# Minibinder mutations against a bacterial glutaredoxin-like protein

The target was a bacterial glutaredoxin-like protein.

Target sequence: MAELTLYKFDTCPFCRKVMAYIDEAWPKDKPIAYRDVRREADAYDELLRIGGMTQVPCLVIDGVPLYESDDIVAWLAAHKDE

Starting binder sequence: EITLRDFERFLREVMKEVMKRPSPREAVELFSRAMREVREAMARNGFSERETRRFKIMAFVIVRRFVRRSGSEGAEELLKRLFAVIAQ

All structures described here were modeled, so every effect on binding is a prediction rather than a measurement.

## Binder helix 3 and the target's strands

R50D+I57S was predicted to be strongly deleterious relative to the starting design. In helix 3 of the binder, R50 had donated a hydrogen bond to the backbone of target G63, and I57 had rested against the target's hydrophobic strand residues I61, V64 and L66. The mutant could not be placed reliably on the target. Aspartate cannot replace arginine as a donor, and serine offers little nonpolar surface, so either mutation could have been responsible.

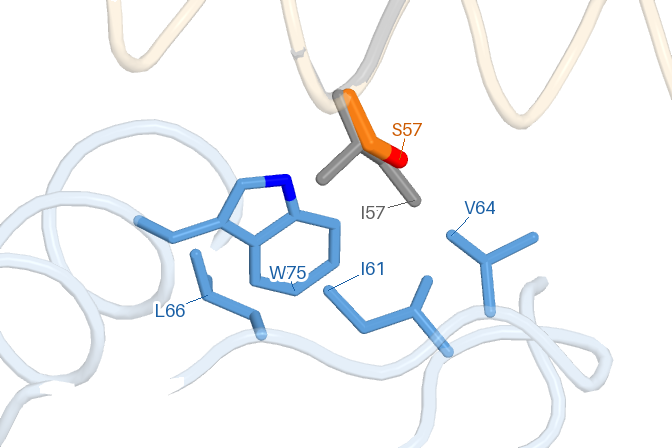
I57S laid onto the earlier design's pose, with the old side chain in gray, the new one in orange and target I61, V64, L66 and W75 in blue. In every panel, a dashed line is a polar contact in that particular model; the text follows the consensus of the predictions, so the two can differ.

I57V+R65Y was also a far poorer predicted binder than the starting design. Valine kept binder position 57 hydrophobic but offered one carbon less to the strand residues. Tyrosine removed the positive charge with which binder R65 had formed a salt bridge to target D71, in a helix. No dependable binding arrangement emerged, and the effect of the smaller side chain could not be separated from that of the lost charge.

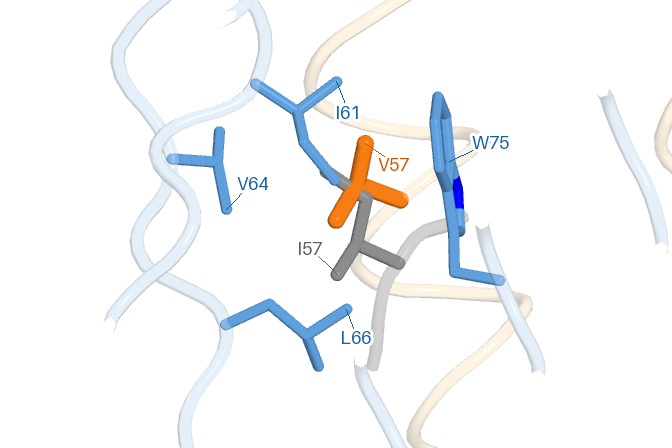
I57V with target I61, V64, L66 and W75.

R53K+F60Q+V61L was expected to reduce affinity sharply. Binder R53 had hydrogen-bonded to the backbone of target D62, in a loop, while binder F60 had lain against A74, W75, A78 and H79 of a target helix. Binder V61 had only grazed target L66 and D71. The mutant's position on the target was uncertain. Exchanging an aromatic ring for a polar amide was a plausible cause, although lysine's shorter reach or leucine's extra bulk may have contributed. The starting design remained the current lead.

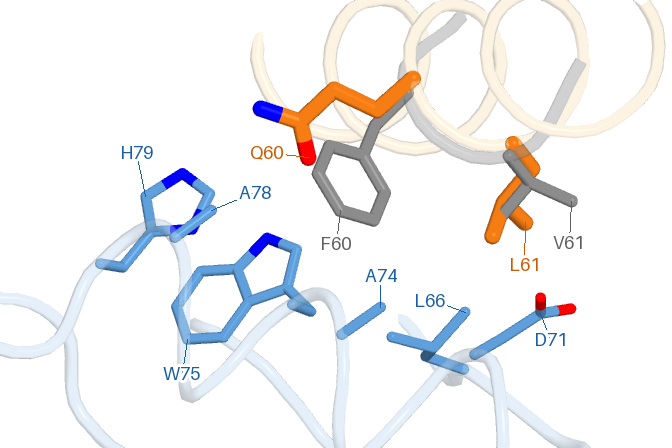
F60Q+V61L laid onto the earlier design's pose, with target L66, D71, A74, W75, A78 and H79.

## Further along helix 3

F66A was predicted to be beneficial and became the current lead. Neither phenylalanine nor alanine at this binder position made a lasting contact with the target, so the contacts did not explain the gain. Alanine favors helices, and the smaller side chain may have changed how helix 3 settled against the rest of the binder.

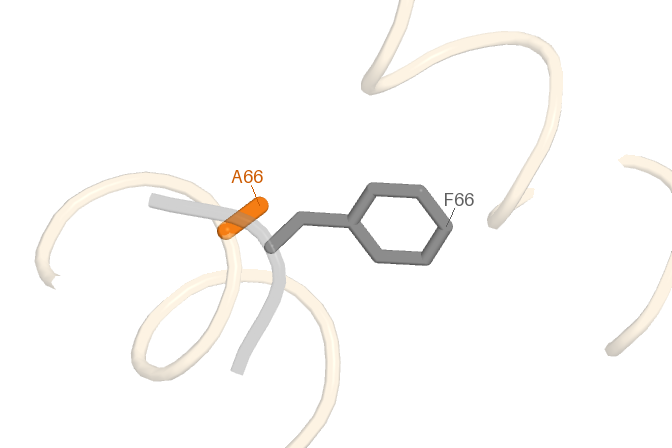
F66A, with no target residue close enough to be drawn.

F60D was a much poorer predicted binder than the current lead and was not kept. It replaced the binder ring that had covered target A74, W75, A78 and H79 with a short, charged side chain, and the complex could no longer be modeled with confidence. Burying a carboxylate against a largely nonpolar surface is costly. This single mutation suggested that the site needed a hydrophobic partner, in agreement with the earlier mutant containing F60Q.

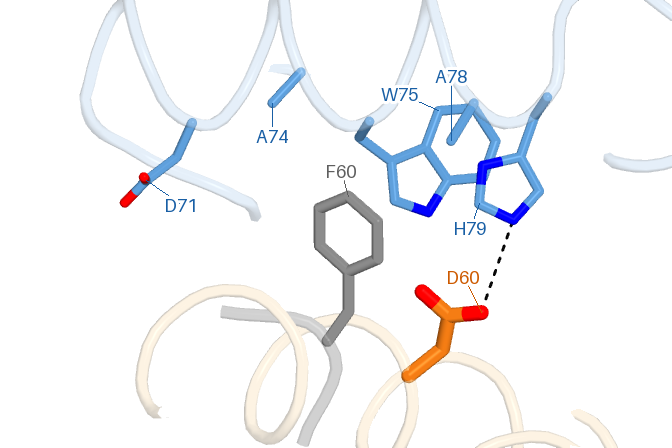
F60D with target D71, A74, W75, A78 and H79.

## The arginines of helix 3

A large loss of affinity was expected for R64K+R65K. Both binder arginines had formed salt bridges with target D71, and R64 had also leaned on target A74. Although the lysines preserved the charge, the mutant had no well-defined placement and was set aside. Positive charge alone therefore appeared insufficient. Arginine's longer reach and flat, hydrogen-bonding guanidinium group may have mattered at one or both positions.

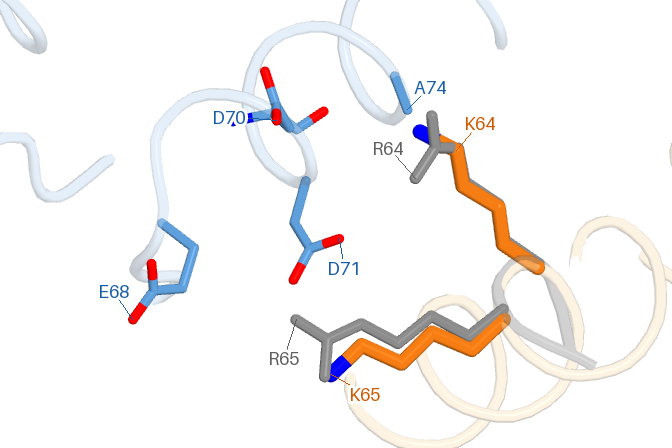
R64K+R65K laid onto the earlier design's pose, with target E68, D70, D71 and A74.

R64M was predicted to be deleterious, though less severely, and the current lead was retained. The binder's methionine lay against target D71, but the arginine's salt bridge to that residue and its contact with target A74 were gone. A nonpolar side chain probably served the carboxylate less well than one able to donate a hydrogen bond.

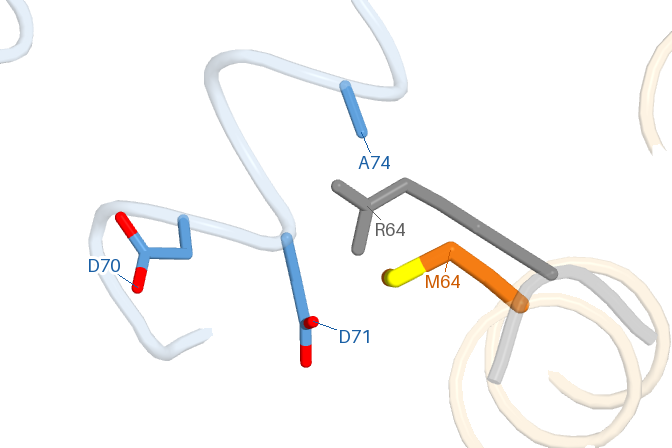
R64M with target D70, D71 and A74.

R53Q was expected to reduce affinity substantially and was likewise dropped. The binder's glutamine touched target V64 but did not reproduce the arginine's hydrogen bond to the backbone of target D62. Glutamine can donate hydrogen bonds, but it is shorter and uncharged. The result suggested that arginine's reach, and perhaps its charge beside an acidic loop, suited this position.

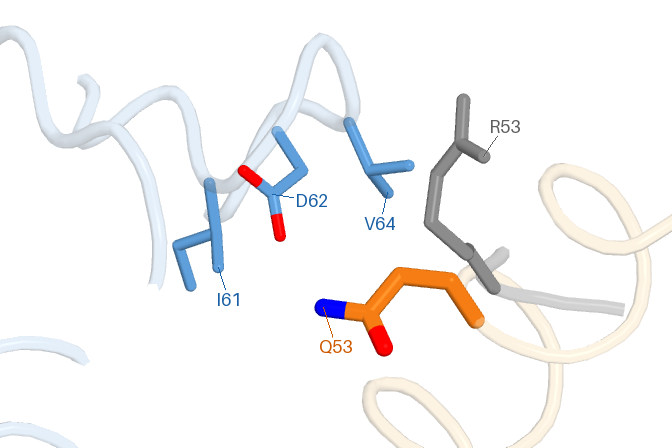
R53Q with target I61, D62 and V64.

## Helix 4 and the surface around target A78

A84R+A87D was a better predicted binder, and both mutations were carried forward. Neither alanine in binder helix 4 had made a persistent target contact, and R84 made none either. Binder D87, however, gained a hydrogen bond to target H79, despite lying near the like charge of target E82. That bond offered a plausible explanation, but the two mutations were not tested separately.

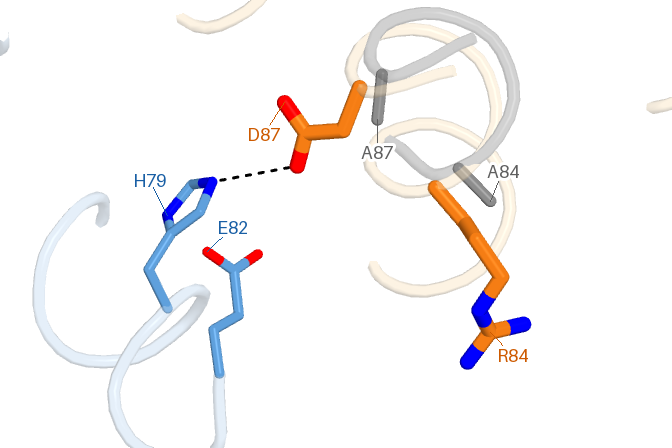
A84R+A87D with target H79 and E82.

V61A+R64F+D87E was predicted to be highly deleterious, leaving the current lead unchanged. Binder position 61 still touched target D71 as alanine. Binder F64 gave up the salt bridge to D71 and lay along target A74, A77 and A78, while binder E87 failed to keep the hydrogen bond to target H79.

The changes extended to unmutated binder residues. I57 gained contact with target W75 and R65 with target A74, but R53 lost its bond to the target D62 backbone and F60 moved off target A74 and W75. The binder appeared to have shifted, with new nonpolar contacts failing to compensate for the lost interactions.

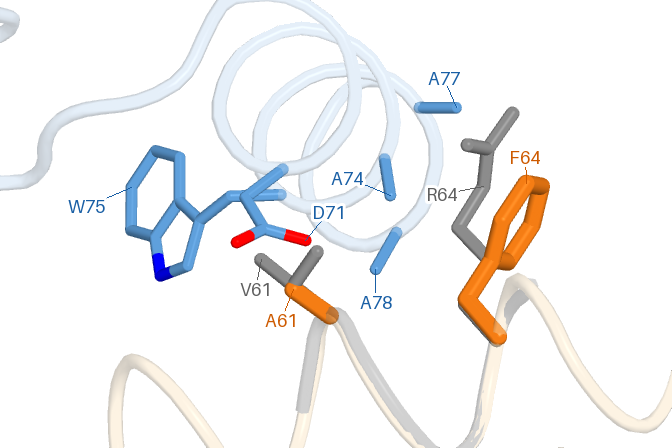
V61A+R64F, with the old binder laid onto the new pose and target D71, A74, W75, A77 and A78 drawn.

K20R+E73P+F83A was expected to enhance affinity and became the current lead. Binder positions 20, in helix 1, and 73, in a loop, had no stable target contact before or after. Binder F83 had pressed against target A78, whereas A83 only brushed A78 and H79. Meanwhile, binder K80 gained contact with A78, and binder F60 regained it relative to the preceding lead. Removing the bulky ring may have let these residues approach more closely, although no mutant isolated that effect.

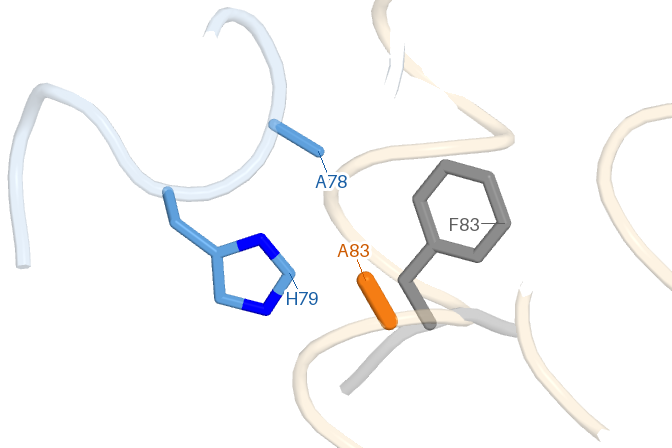
F83A with target A78 and H79.

## Helix 2 and the contacting helices

M35L was predicted to be neutral and was not adopted. Neither side chain at this position in binder helix 2 engaged the target consistently. The outcome fitted an exchange between hydrophobic residues of similar size outside the interface.

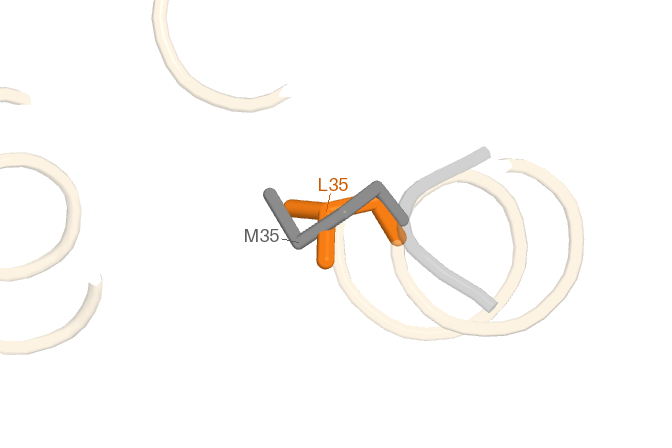
M35L, with no target residue near enough to be shown.

R53M+R65Y+R84N was a far poorer predicted binder than the current lead. Binder M53 lay against target D62 and V64 but lacked the backbone hydrogen bond, and binder Y65 had no lasting contact in place of the salt bridge to target D71. Binder V61 also lost contact with D71, while position 84 only grazed target E82 as either arginine or asparagine. The loss of the polar contacts was the likeliest cause, consistent with earlier mutants at positions 53 and 65.

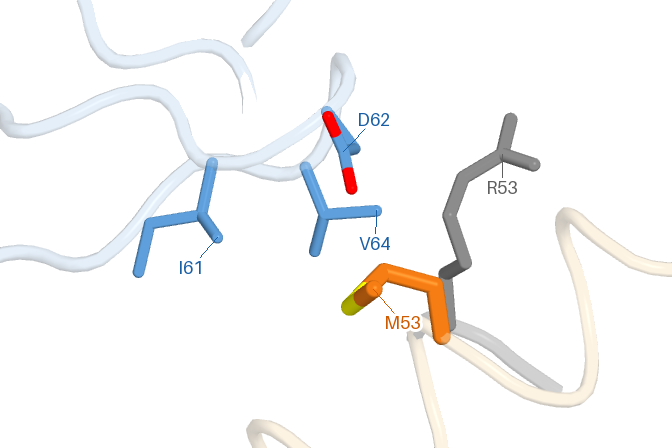
R53M with target I61, D62 and V64.

S32R+L79A was expected to reduce affinity greatly and was not retained. Binder position 32, in helix 2, had no regular target contact in either form. In helix 4, binder L79 had only skimmed target A74, and alanine lost even that. Binder F60 and K80 also lost their contacts with target A78. Leucine may have supported those residues from within the binder, or the larger arginine may have disturbed the packing of the helices.

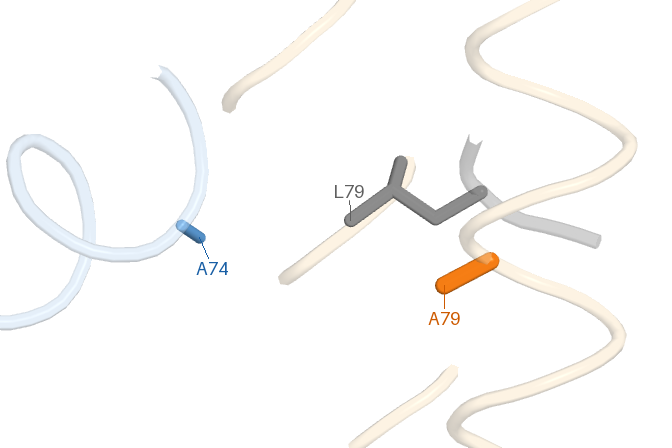
L79A with target A74.

## The region facing target D70 and D71

E37R+R64N was predicted to be beneficial and replaced the current lead. Binder position 37, in helix 2, formed no sustained target contact before or after. In the preceding lead, binder R64 had lain against target D70 and A74 and formed a salt bridge with D71. N64 instead hydrogen-bonded to D71, and binder R68 gained both a salt bridge to D71 and a hydrogen bond to the D70 backbone.

The shorter asparagine may have made room for R68 while keeping a polar contact that methionine and phenylalanine could not provide. E37R also made the binder more positive toward an acidic target surface, so the gain could not be assigned to either mutation alone.

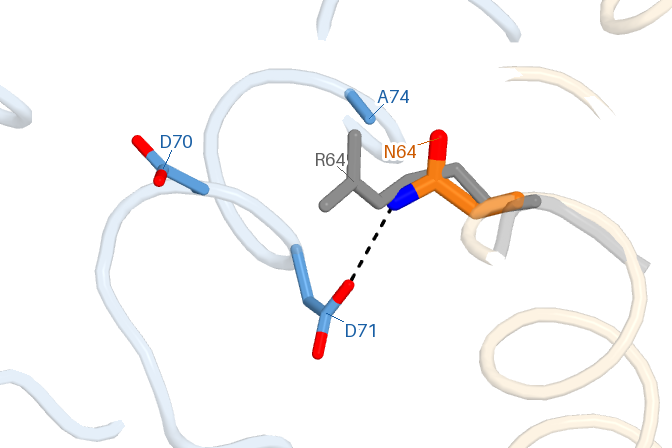
R64N with target D70, D71 and A74.

I57M+R68Y+L79F was predicted to be severely deleterious and was not carried forward. Methionine replaced the branched binder side chain that had fitted against target I61, V64 and L66. Tyrosine replaced the arginine that had engaged target D70 and D71, and phenylalanine added bulk where leucine had lightly touched target A74 and A78. The mutant yielded no trustworthy complex. Loss of the R68 interactions was a plausible cause, but altered packing at either other position may have contributed.

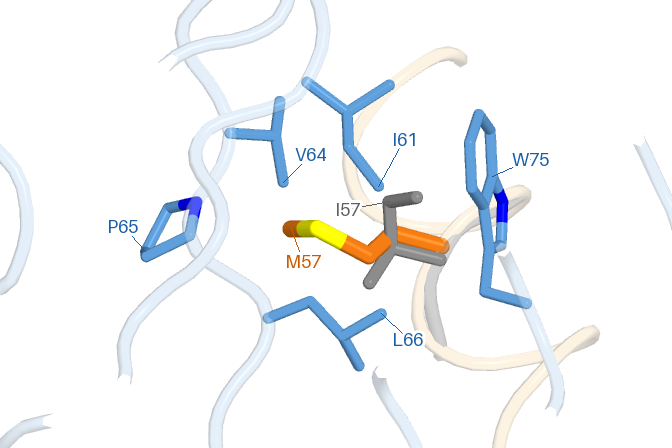
I57M laid onto the earlier design's pose, with target I61, V64, P65, L66 and W75.

## What the target wants from a binder

The best design carried K20R+E37R+R64N+F66A+E73P+F83A+A84R+A87D. It was a far better predicted binder than the starting design, and its interface was modeled with confidence.

Final binder sequence: EITLRDFERFLREVMKEVMRRPSPREAVELFSRAMRRVREAMARNGFSERETRRFKIMAFVIVNRAVRRSGSPGAEELLKRLARVIDQ

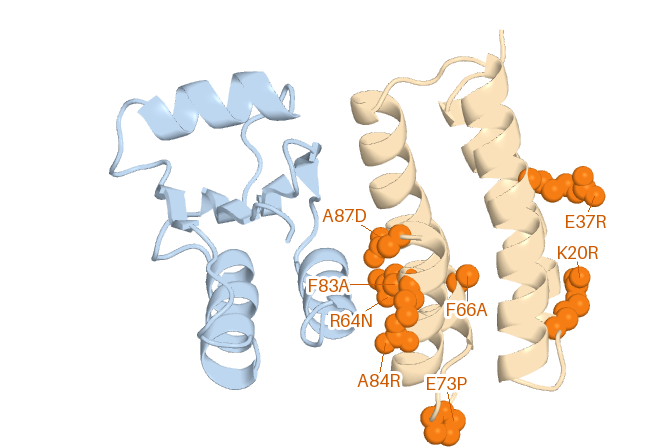
The whole final complex, with the target in pale blue, the binder in pale orange and side chains that differ from the start as orange spheres.

The predictions favored a hydrophobic center on binder helix 3, with I57 against target I61, V64 and L66, and F60 against target A74, W75, A78 and H79. Binder R54 and V61 added contacts with target V64 and D71, respectively. The evidence for a nonpolar side chain was strongest at position 60, because I57 was only ever changed alongside other residues.

Around that center, the predictions favored hydrogen-bond donors of suitable length: binder R53 for the target D62 backbone, N64 and R65 for target D71, and R68 for D71 and the D70 backbone. In binder helix 4, the best design had a small residue at position 83, K80 touching target A78 and forming a salt bridge with D81, and D87 hydrogen-bonding to target H79. Away from the interface, alanine was favored over phenylalanine at binder position 66.

The clearest changes to avoid, according to the predictions, were an acidic residue at binder position 60, glutamine at 53 and methionine at 64. Mutants that combined other changes with replacement of I57, R65, R68 or L79 also fared poorly in the models. Similar charge or hydrophobicity did not guarantee a tolerated substitution, which suggested that side-chain reach and shape mattered as well.